Side-chain replacements in a nanobody modelled against a bacterial ribonuclease P protein

The target was the protein component of bacterial ribonuclease P: MARLTFRNEERIRKRADFQRISRVGAKIQTPHFRVTICPNGLSHSRLGVTVGKKIGSAVQRNRVKRLVREFFRLNKDALPGSSDLLVMAREGAGSLNFWQVSEELKGLFRGR

The starting nanobody, numbered sequentially like the target, was: EVQLVESGGGLVQAGGSLRLSCAASGRTLSDAFAGWFRQAPGKERTFVARIGGSGSSTYYADSVKGRFTISRDNAKNTVYLQMNSLKPEDTAIYYCAAWQISATRRFHWYWGQGTQVTVSS

Predicted structure:
């Protein structure tokens, strides 16, 4: 089983879903991200990523999205149960490498 | 350890009412979000309603707004779902859930085992 892929059903795409998760989820801030999480009751976790124009150029914003998606792809099985995850980039996120993104986010979910 | 136990399900005619209860035991959930999800036959579990730890912040799925009311009684460590104007489409197993970020900044959640609600036409 290719558990390290990022499948279409794992993407949060509907505006209604973003709105619901933002309103119902537990929120925590890290230095470069705001993370909203709620249980979804599905057979798999889902990810939505938001990177506002203030974070940087289109290239920097797309890079941040790719790094967060890569984190999710590699770590989704370590998340506690099936969850909807919204990740919003904060100031400075455009300068992070993958290890910095990964270290910042993985601590939120390990230790059940 | 937290255990969630739902009750109050049953068979009811369309237009009727039911009140679901979700009693938490083991640990008080005063700062946790609590909520209800439901799973209709052959469908995935979907969100119904959520209430914040203080009891004043609520949110509802569009399909139940105006008909369902979520509340909590922190003295009894219990969450309620008042369901009015029930429709056959509300037929589902209803699951209680609680979720929070712990003092160690980790995300935790818990599920009940479910209670059946059947709405006949």
């Amino acid at each position: 089983m290719a558990r390290l892929t990022f499948r279409n059903e794992e993407r949060i795409r509907k505006r209604a879903d973003f709105q619901r998760i933002s309103r119902v989820g537990a929120k925590i801030q890290t230095p470069h991200f705001r993370v909203t999480i709620c249980p979804n009751g599905l057979s798999h976790s889902r990810l939505g990523v938001t990177v506002g124009k203030k974070i940087g150029s289109a290239v920097q914003r797309n890079r941040v999205k790719r790094l967060v998606r890569e984190f999710f792809r590699l770590n989704k099985d370590a998340l506690p149960g099936s969850s909807d995850l919204l990740v919003m980039a904060r100031e400075g996120a455009g300068s992070l490498n993958f290890w910095q993104v990964s270290e910042e986010l993985k601590g939120l979910f390990r230790g059940r | 350890e937290v255990q969630l136990v739902e009750s109050g399900g049953g068979l009811v005619q369309a237009g009727g009412s039911l009140r679901l209860s979700c009693a938490a035991s083991g640990r008080t959930l005063s700062d946790a979000f609590a909520g209800w999800f439901r799973q209709a036959p052959g469908k995935e579990r979907t969100f119904v309603a959520r209430i914040g730890g203080s009891g004043s912040s609520t949110y509802y799925a569009d399909s139940v707004k105006g008909r369902f009311t979520i509340s909590r009684d922190n003295a009894k460590n219990t969450v309620y779902l008042q369901m009015n104007s029930l429709k056959p489409e509300d037929t589902a197993i209803y699951y209680c859930a609680a979720w929070q970020i712990s003092a160690t900044r980790r995300f935790h959640w818990y599920w009940g085992q479910g209670t059946q609600v059947t709405v006949s036409s």

All structures and effects on binding described here were computed rather than measured.

The first variant combined Phe33Asn in CDR1 with Ile101Lys and Phe107Arg in CDR3, and it ranked worse than the starting nanobody. Phe107 had packed against the target's Ala26, Ile37 and Cys38 and formed a backbone hydrogen bond with Leu108, whereas arginine lay against Ile28 and Ile37 without that bond. Lys101 only grazed target Ala26 and Lys27, and Asn33 hydrogen-bonded to the Val24 backbone. Placing charges on a largely nonpolar surface may have been costly, although the replacements could not be judged separately.

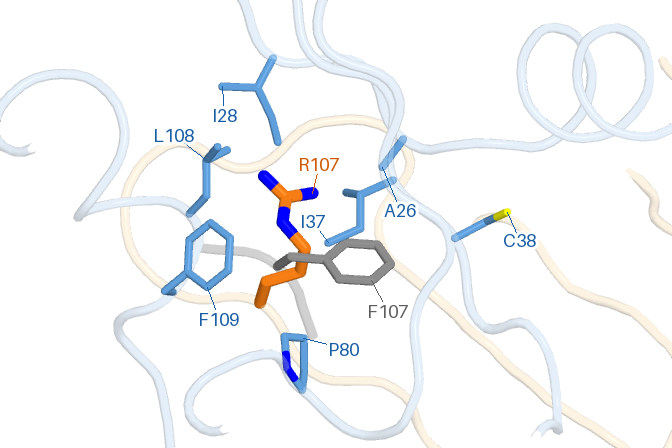
Phe107Arg near target Ile28, Ile37 and Leu108, with the old side chain in gray, the new one in orange and target residues in blue. Throughout, dashed lines are the polar contacts of just the one model drawn; some don't hold up in repeat predictions, and the text doesn't count them.

Phe107Ile, made alone, was also predicted to be deleterious. Isoleucine reached the target's Ile37 and Pro80 but gave up Ala26, Cys38 and the backbone bond to Leu108. Hydrophobicity was apparently not enough, and a short, branched side chain probably filled this site less well than a flat ring.

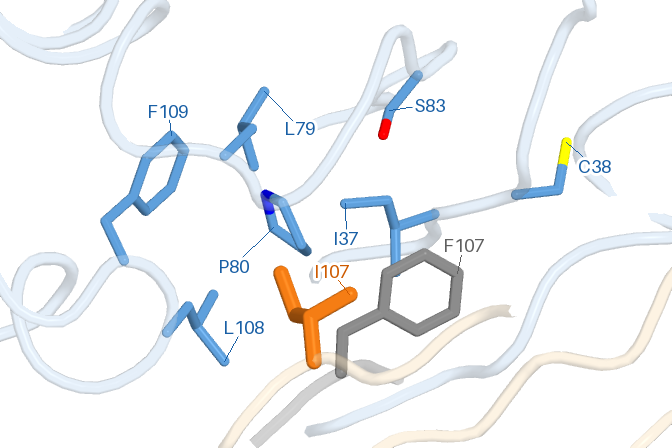
Phe107Ile near target Ile37, Pro80 and Leu108.

Phe107Tyr was expected to enhance affinity, and this variant became the running best. The ring remained against target Ile37 and Cys38, now also met Pro80 and Ser83, and hydrogen-bonded to Ser83. Aromatic packing with a polar partner for the hydroxyl seemed to outweigh the loss of the Ala26 contact and the Leu108 backbone bond.

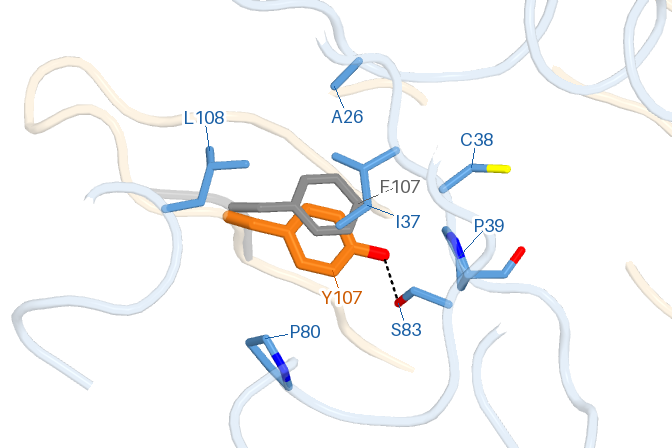
Phe107Tyr near target Ile37, Cys38, Pro80 and Ser83.

On this background, Phe33Leu was predicted to be neutral and was not retained. Phenylalanine had rested on target Ala26 alone, and leucine covered both Gly25 and Ala26. This small contact evidently did not require an aromatic ring.

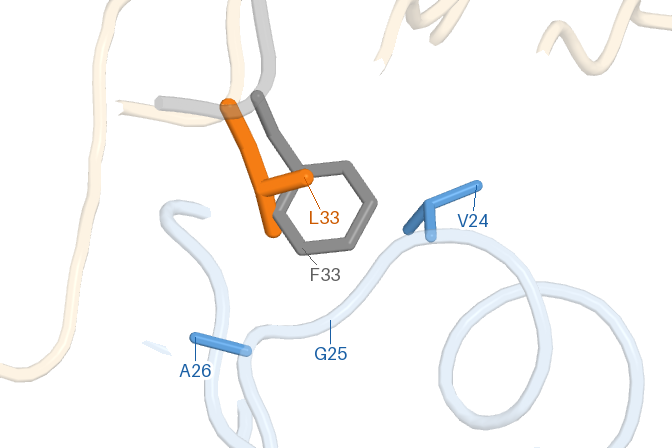
Phe33Leu beside target Val24, Gly25 and Ala26.

A variant carrying Tyr59Met in CDR2, together with Arg105Asn and Tyr107Asn in CDR3, ranked far worse. It could not be placed reliably on the target, so its contacts were unknown. In the running best, Tyr59 lay on the target helix at Arg20, Arg23 and Val24, Arg105 on Ile28, and Tyr107 between Ile37 and Pro80. Altering these separate supports at once may have left too little to fix the orientation.

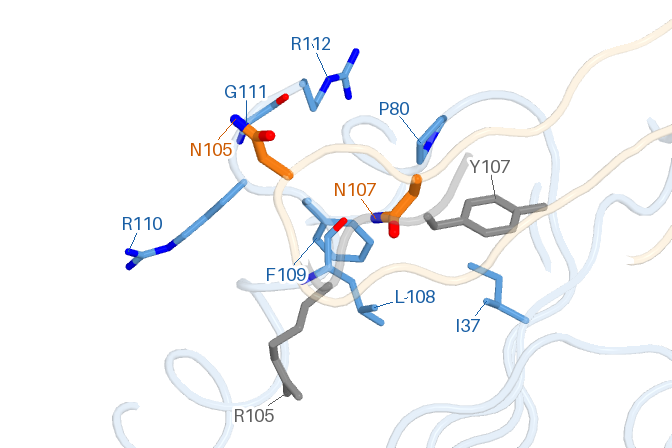
Tyr107Asn and Arg105Asn, laid onto the earlier design's pose, near target Ile37, Pro80 and Leu108.

Phe33Met was expected to reduce affinity. Methionine only brushed target Val24, Gly25 and Ala26, while the binder's Phe37 lost contact with Asn40 and its Tyr107 with Cys38. Given that leucine had been tolerated, the contacts did not clearly explain the penalty.

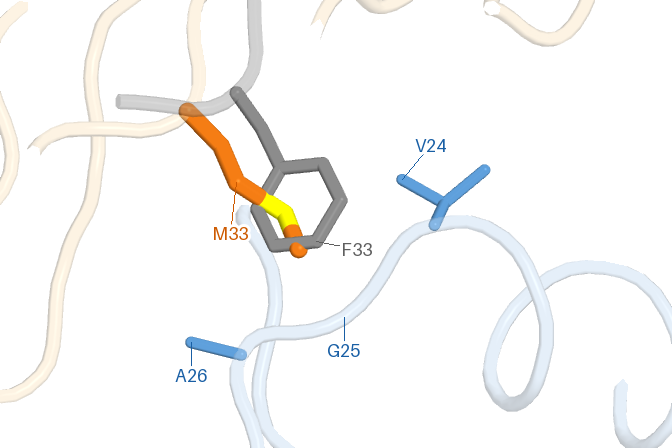
Phe33Met beside target Val24, Gly25 and Ala26.

Pairing Arg106Glu with Tyr107Arg was predicted to be strongly deleterious. Arg106 had packed against target Arg110, but neither new side chain kept a stable contact, and the nanobody shifted on the target. Glutamate thus formed no salt bridge despite the basic target residue nearby. Removal of the ring at 107 was a plausible cause, though it was not isolated here.

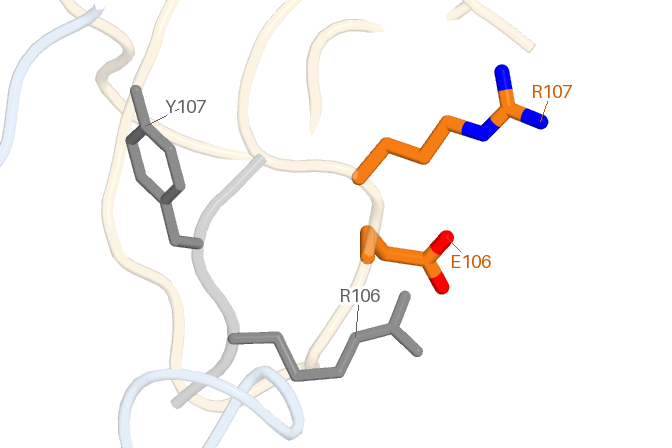
Tyr107Arg and Arg106Glu, with the old binder laid onto the new pose and no target residue close enough to be drawn.

Phe33Arg left the ranking essentially unchanged. Arginine packed against target Gly25 and Ala26 and hydrogen-bonded to the Gly25 backbone, but it also brought positive charge close to Lys27. The new bond and the repulsion may have cancelled, and the running best kept Phe33.

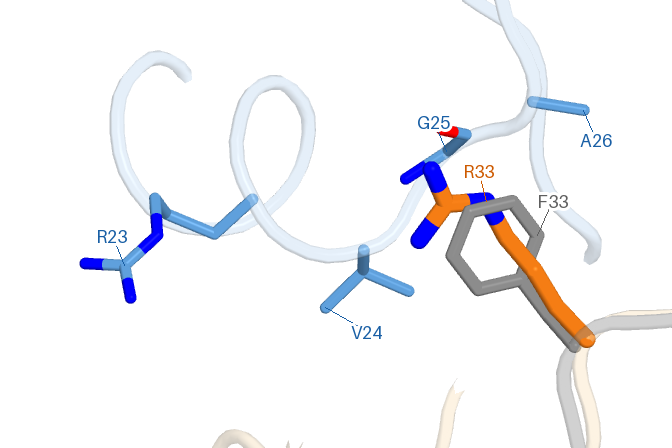
Phe33Arg beside target Arg23, Val24, Gly25 and Ala26.

Arg50Lys in CDR2, combined with Ile101Val and Tyr107Leu, was expected to reduce affinity sharply. Lysine reproduced the contacts of Arg50, a hydrogen bond to the target's Arg23 backbone and packing on Val24. The shorter Val101 kept Ile28 but no longer reached Ala26 or Lys27, and Leu107 met Ile37 and Phe109 while losing Cys38, Pro80 and Ser83. This pattern pointed toward the two CDR3 replacements, without distinguishing between them.

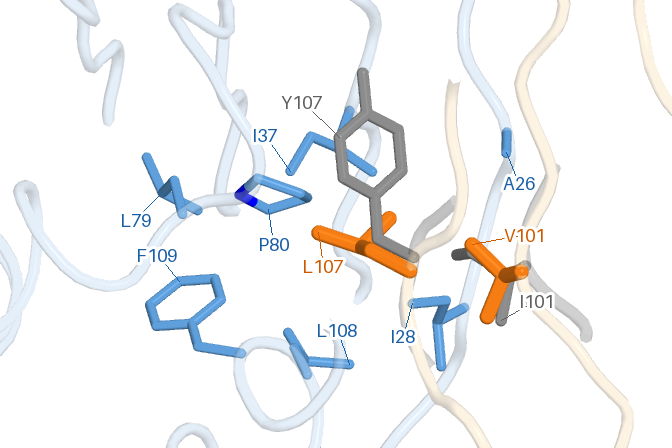
Tyr107Leu and Ile101Val near target Ala26, Ile28, Ile37 and Phe109.

Tyr59Gln on its own ranked far worse. Tyrosine had spanned target Arg20, Arg23 and Val24, whereas glutamine touched only Arg20. The losses extended to the nanobody framework, where Phe47 left Arg20 and Val24, and Glu44 left Leu42. A broad ring lying across valine and the aliphatic stems of the arginines probably steadied this whole side of the interface.

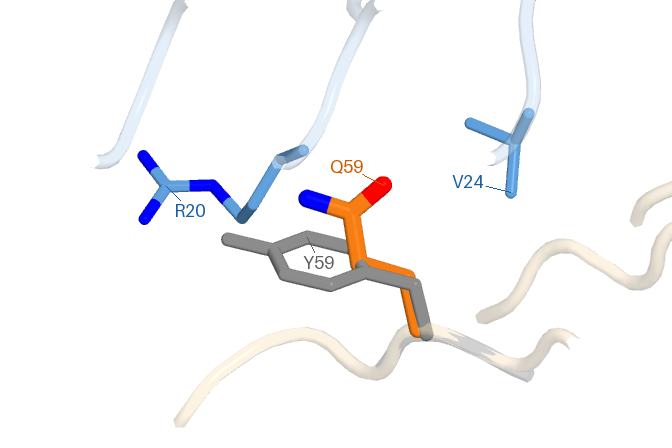
Tyr59Gln near target Arg20 and Val24, with the old binder laid onto the new pose.

Ile101Tyr with Arg106Met was likewise predicted to be highly deleterious. Tyr101 contacted target Ile28 and Leu108 but abandoned Ala26 and Lys27, and Met106 made only glancing contact with Leu108 and Arg110. A ring may have fitted the strand less well than isoleucine, or the loss of arginine may have loosened the loop.

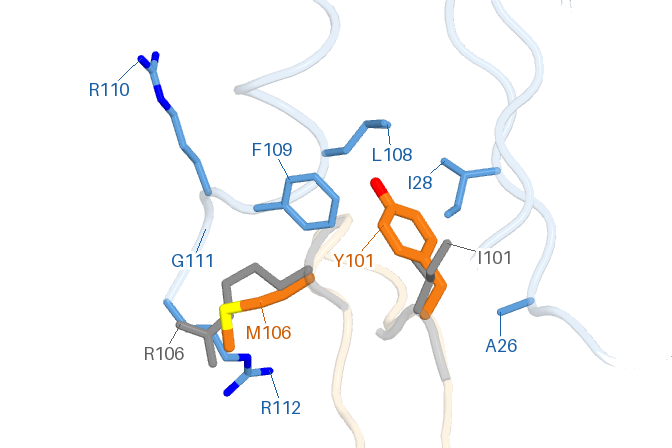
Ile101Tyr and Arg106Met near target Ile28, Leu108 and Arg110.

The combination of Phe33Trp and Tyr59Met ranked far below the running best. No dependable binding pose emerged, so there were no new contacts to compare. The result was consistent with a need for tyrosine against the target helix, although the bulk of Trp33 could also have contributed.

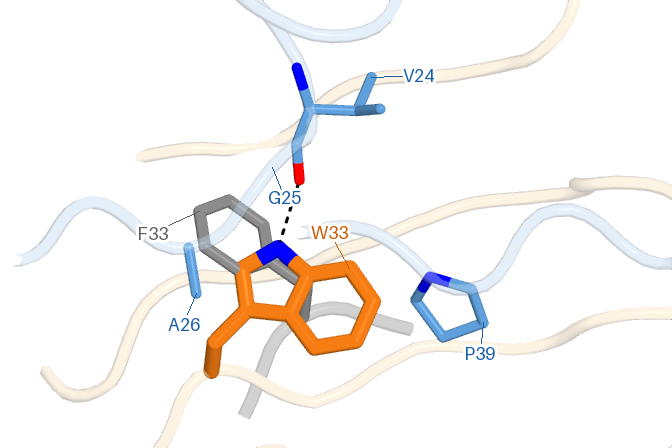
Phe33Trp near target Val24, Gly25, Ala26 and Pro39.

For Arg105Val, Arg106Asn and Tyr107Asp together, a large reduction in affinity was expected. The nanobody moved, Val105 and Asp107 had no persistent target contact, and Asn106 rested on Gly111 instead of Arg110. Aspartate is costly to bury and offers little surface for the target's Ile37 and Pro80, which probably accounted for part of the decline.

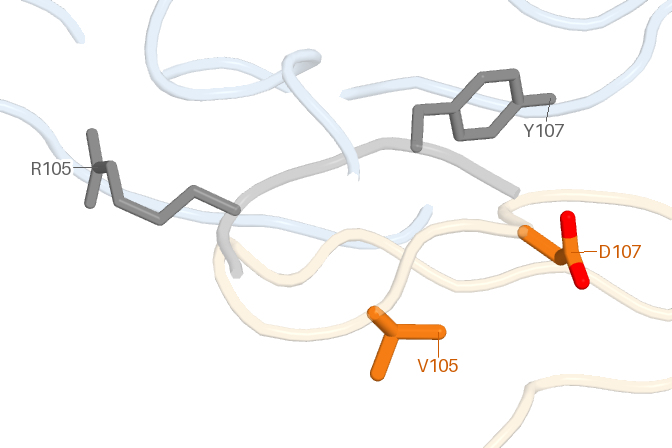
Tyr107Asp and Arg105Val, with the old binder laid onto the new pose and no target residue near enough to be drawn.

Phe33Asn together with Ser57Asp in CDR2 was predicted to be beneficial, and both replacements entered the running best. Ser57 had made no lasting contact, but aspartate formed a salt bridge with target Arg23, and the backbone of the binder's Thr58 hydrogen-bonded to the same residue. Tyr107 regained the backbone bond to target Leu108 while losing Cys38. Because Asn33 merely skimmed Val24, Gly25 and Ala26, charge pairing was the likelier source of the gain, although neither replacement was tested alone.

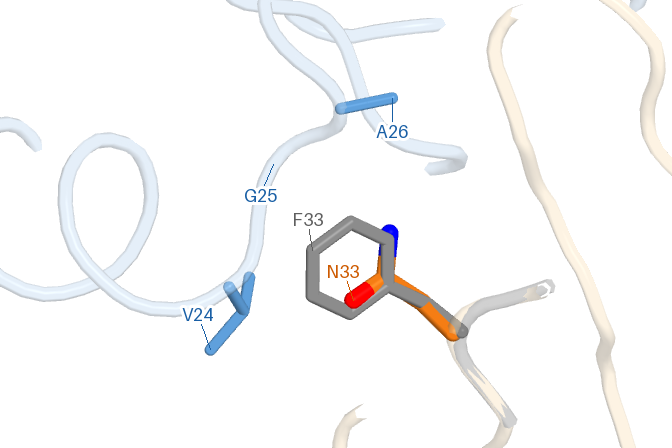
Phe33Asn beside target Val24, Gly25 and Ala26.

Adding Ala32Tyr in CDR1 and Ala103Pro and Trp109Gln in CDR3 ranked better than that design, and all three were carried forward. Trp109 had packed against target Pro80, Gly81 and Arg112. Glutamine lay against Pro39 and Gly81 and hydrogen-bonded to the Ser82 backbone and to Ser83, while the binder's Tyr107 gave up its own bond to Ser83. Ile101 also gained packing on target Lys27, Ile37 and Leu108. An amide seemed well suited to this polar turn. Positions 32 and 103 had no stable target contact before or after, but indirect effects, such as proline stiffening CDR3, could not be excluded.

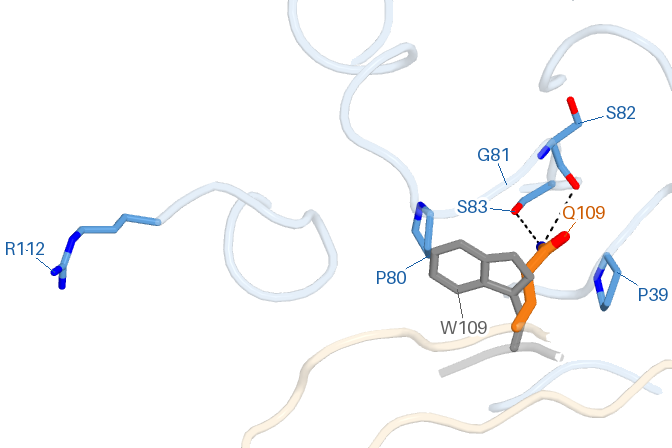
Trp109Gln near target Pro39, Gly81, Ser82 and Ser83.

Tyr59Gln, Trp99Leu and Arg106Tyr in combination were expected to reduce affinity greatly. Gln59 again retained only target Arg20, and the binder's Phe47 again left the helix. In CDR3, Leu99 packed on target Ile37, Cys38 and Pro39 but lost the packing and backbone hydrogen bond that tryptophan had made with Val24. Tyr106 touched Gly107 and Arg110 without the bonds that arginine had made to the Phe109 and Arg110 backbone. Since Tyr59Gln had carried a large penalty alone, the cost of the other two remained uncertain.

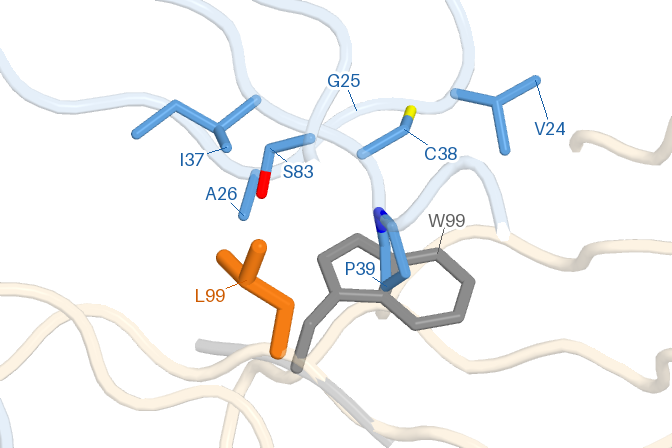
Trp99Leu near target Val24, Ile37, Cys38 and Pro39.

The best design overall carried Ala32Tyr, Phe33Asn, Ser57Asp, Ala103Pro, Phe107Tyr and Trp109Gln. It ranked far better than the starting nanobody, and its interface was predicted with confidence.

Its sequence was: EVQLVESGGGLVQAGGSLRLSCAASGRTLSDYNAGWFRQAPGKERTFVARIGGSGSDTYYADSVKGRFTISRDNAKNTVYLQMNSLKPEDTAIYYCAAWQISPTRRYHQYWGQGTQVTVSS

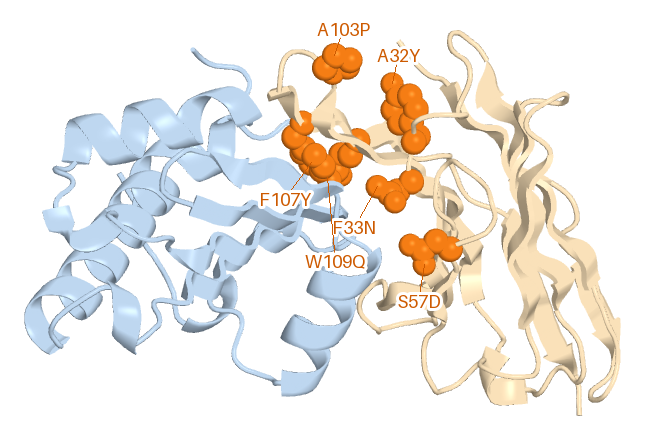
The whole final complex, with the target in pale blue, the binder in pale orange and side chains that differ from the start as orange spheres.

Taken together, the predictions favored aromatic side chains at two binder positions: Tyr59 across the target helix at Arg20, Arg23 and Val24, and Tyr107 against Ile37, Cys38, Pro80 and Leu108. Single replacements supported both choices. Trp99 bridged target Val24 and Pro39, Ile101 covered the strand from Ala26 to Ile28, and Arg105 and Arg106 hydrogen-bonded to target backbone at Gln29 and at Phe109 and Arg110. These four were changed only in combinations, all of which ranked worse. The binder's framework residues Phe37, Glu44, Arg45 and Trp111 packed along target Pro39 to Leu42, and Phe47 supported the helix contact.

Around this core, the predictions favored glutamine at 109, facing target Ser82 and Ser83, and aspartate at 57, near Arg23. Both arrived with other replacements, however, and the salt bridge was not among the final design's contacts. Position 33 tolerated leucine or arginine, though methionine ranked worse. The changes to avoid, on these predictions, were exchanging the ring at 59 or 107 for an aliphatic, polar or charged side chain and, less certainly, replacing Ile101 or the arginines of CDR3.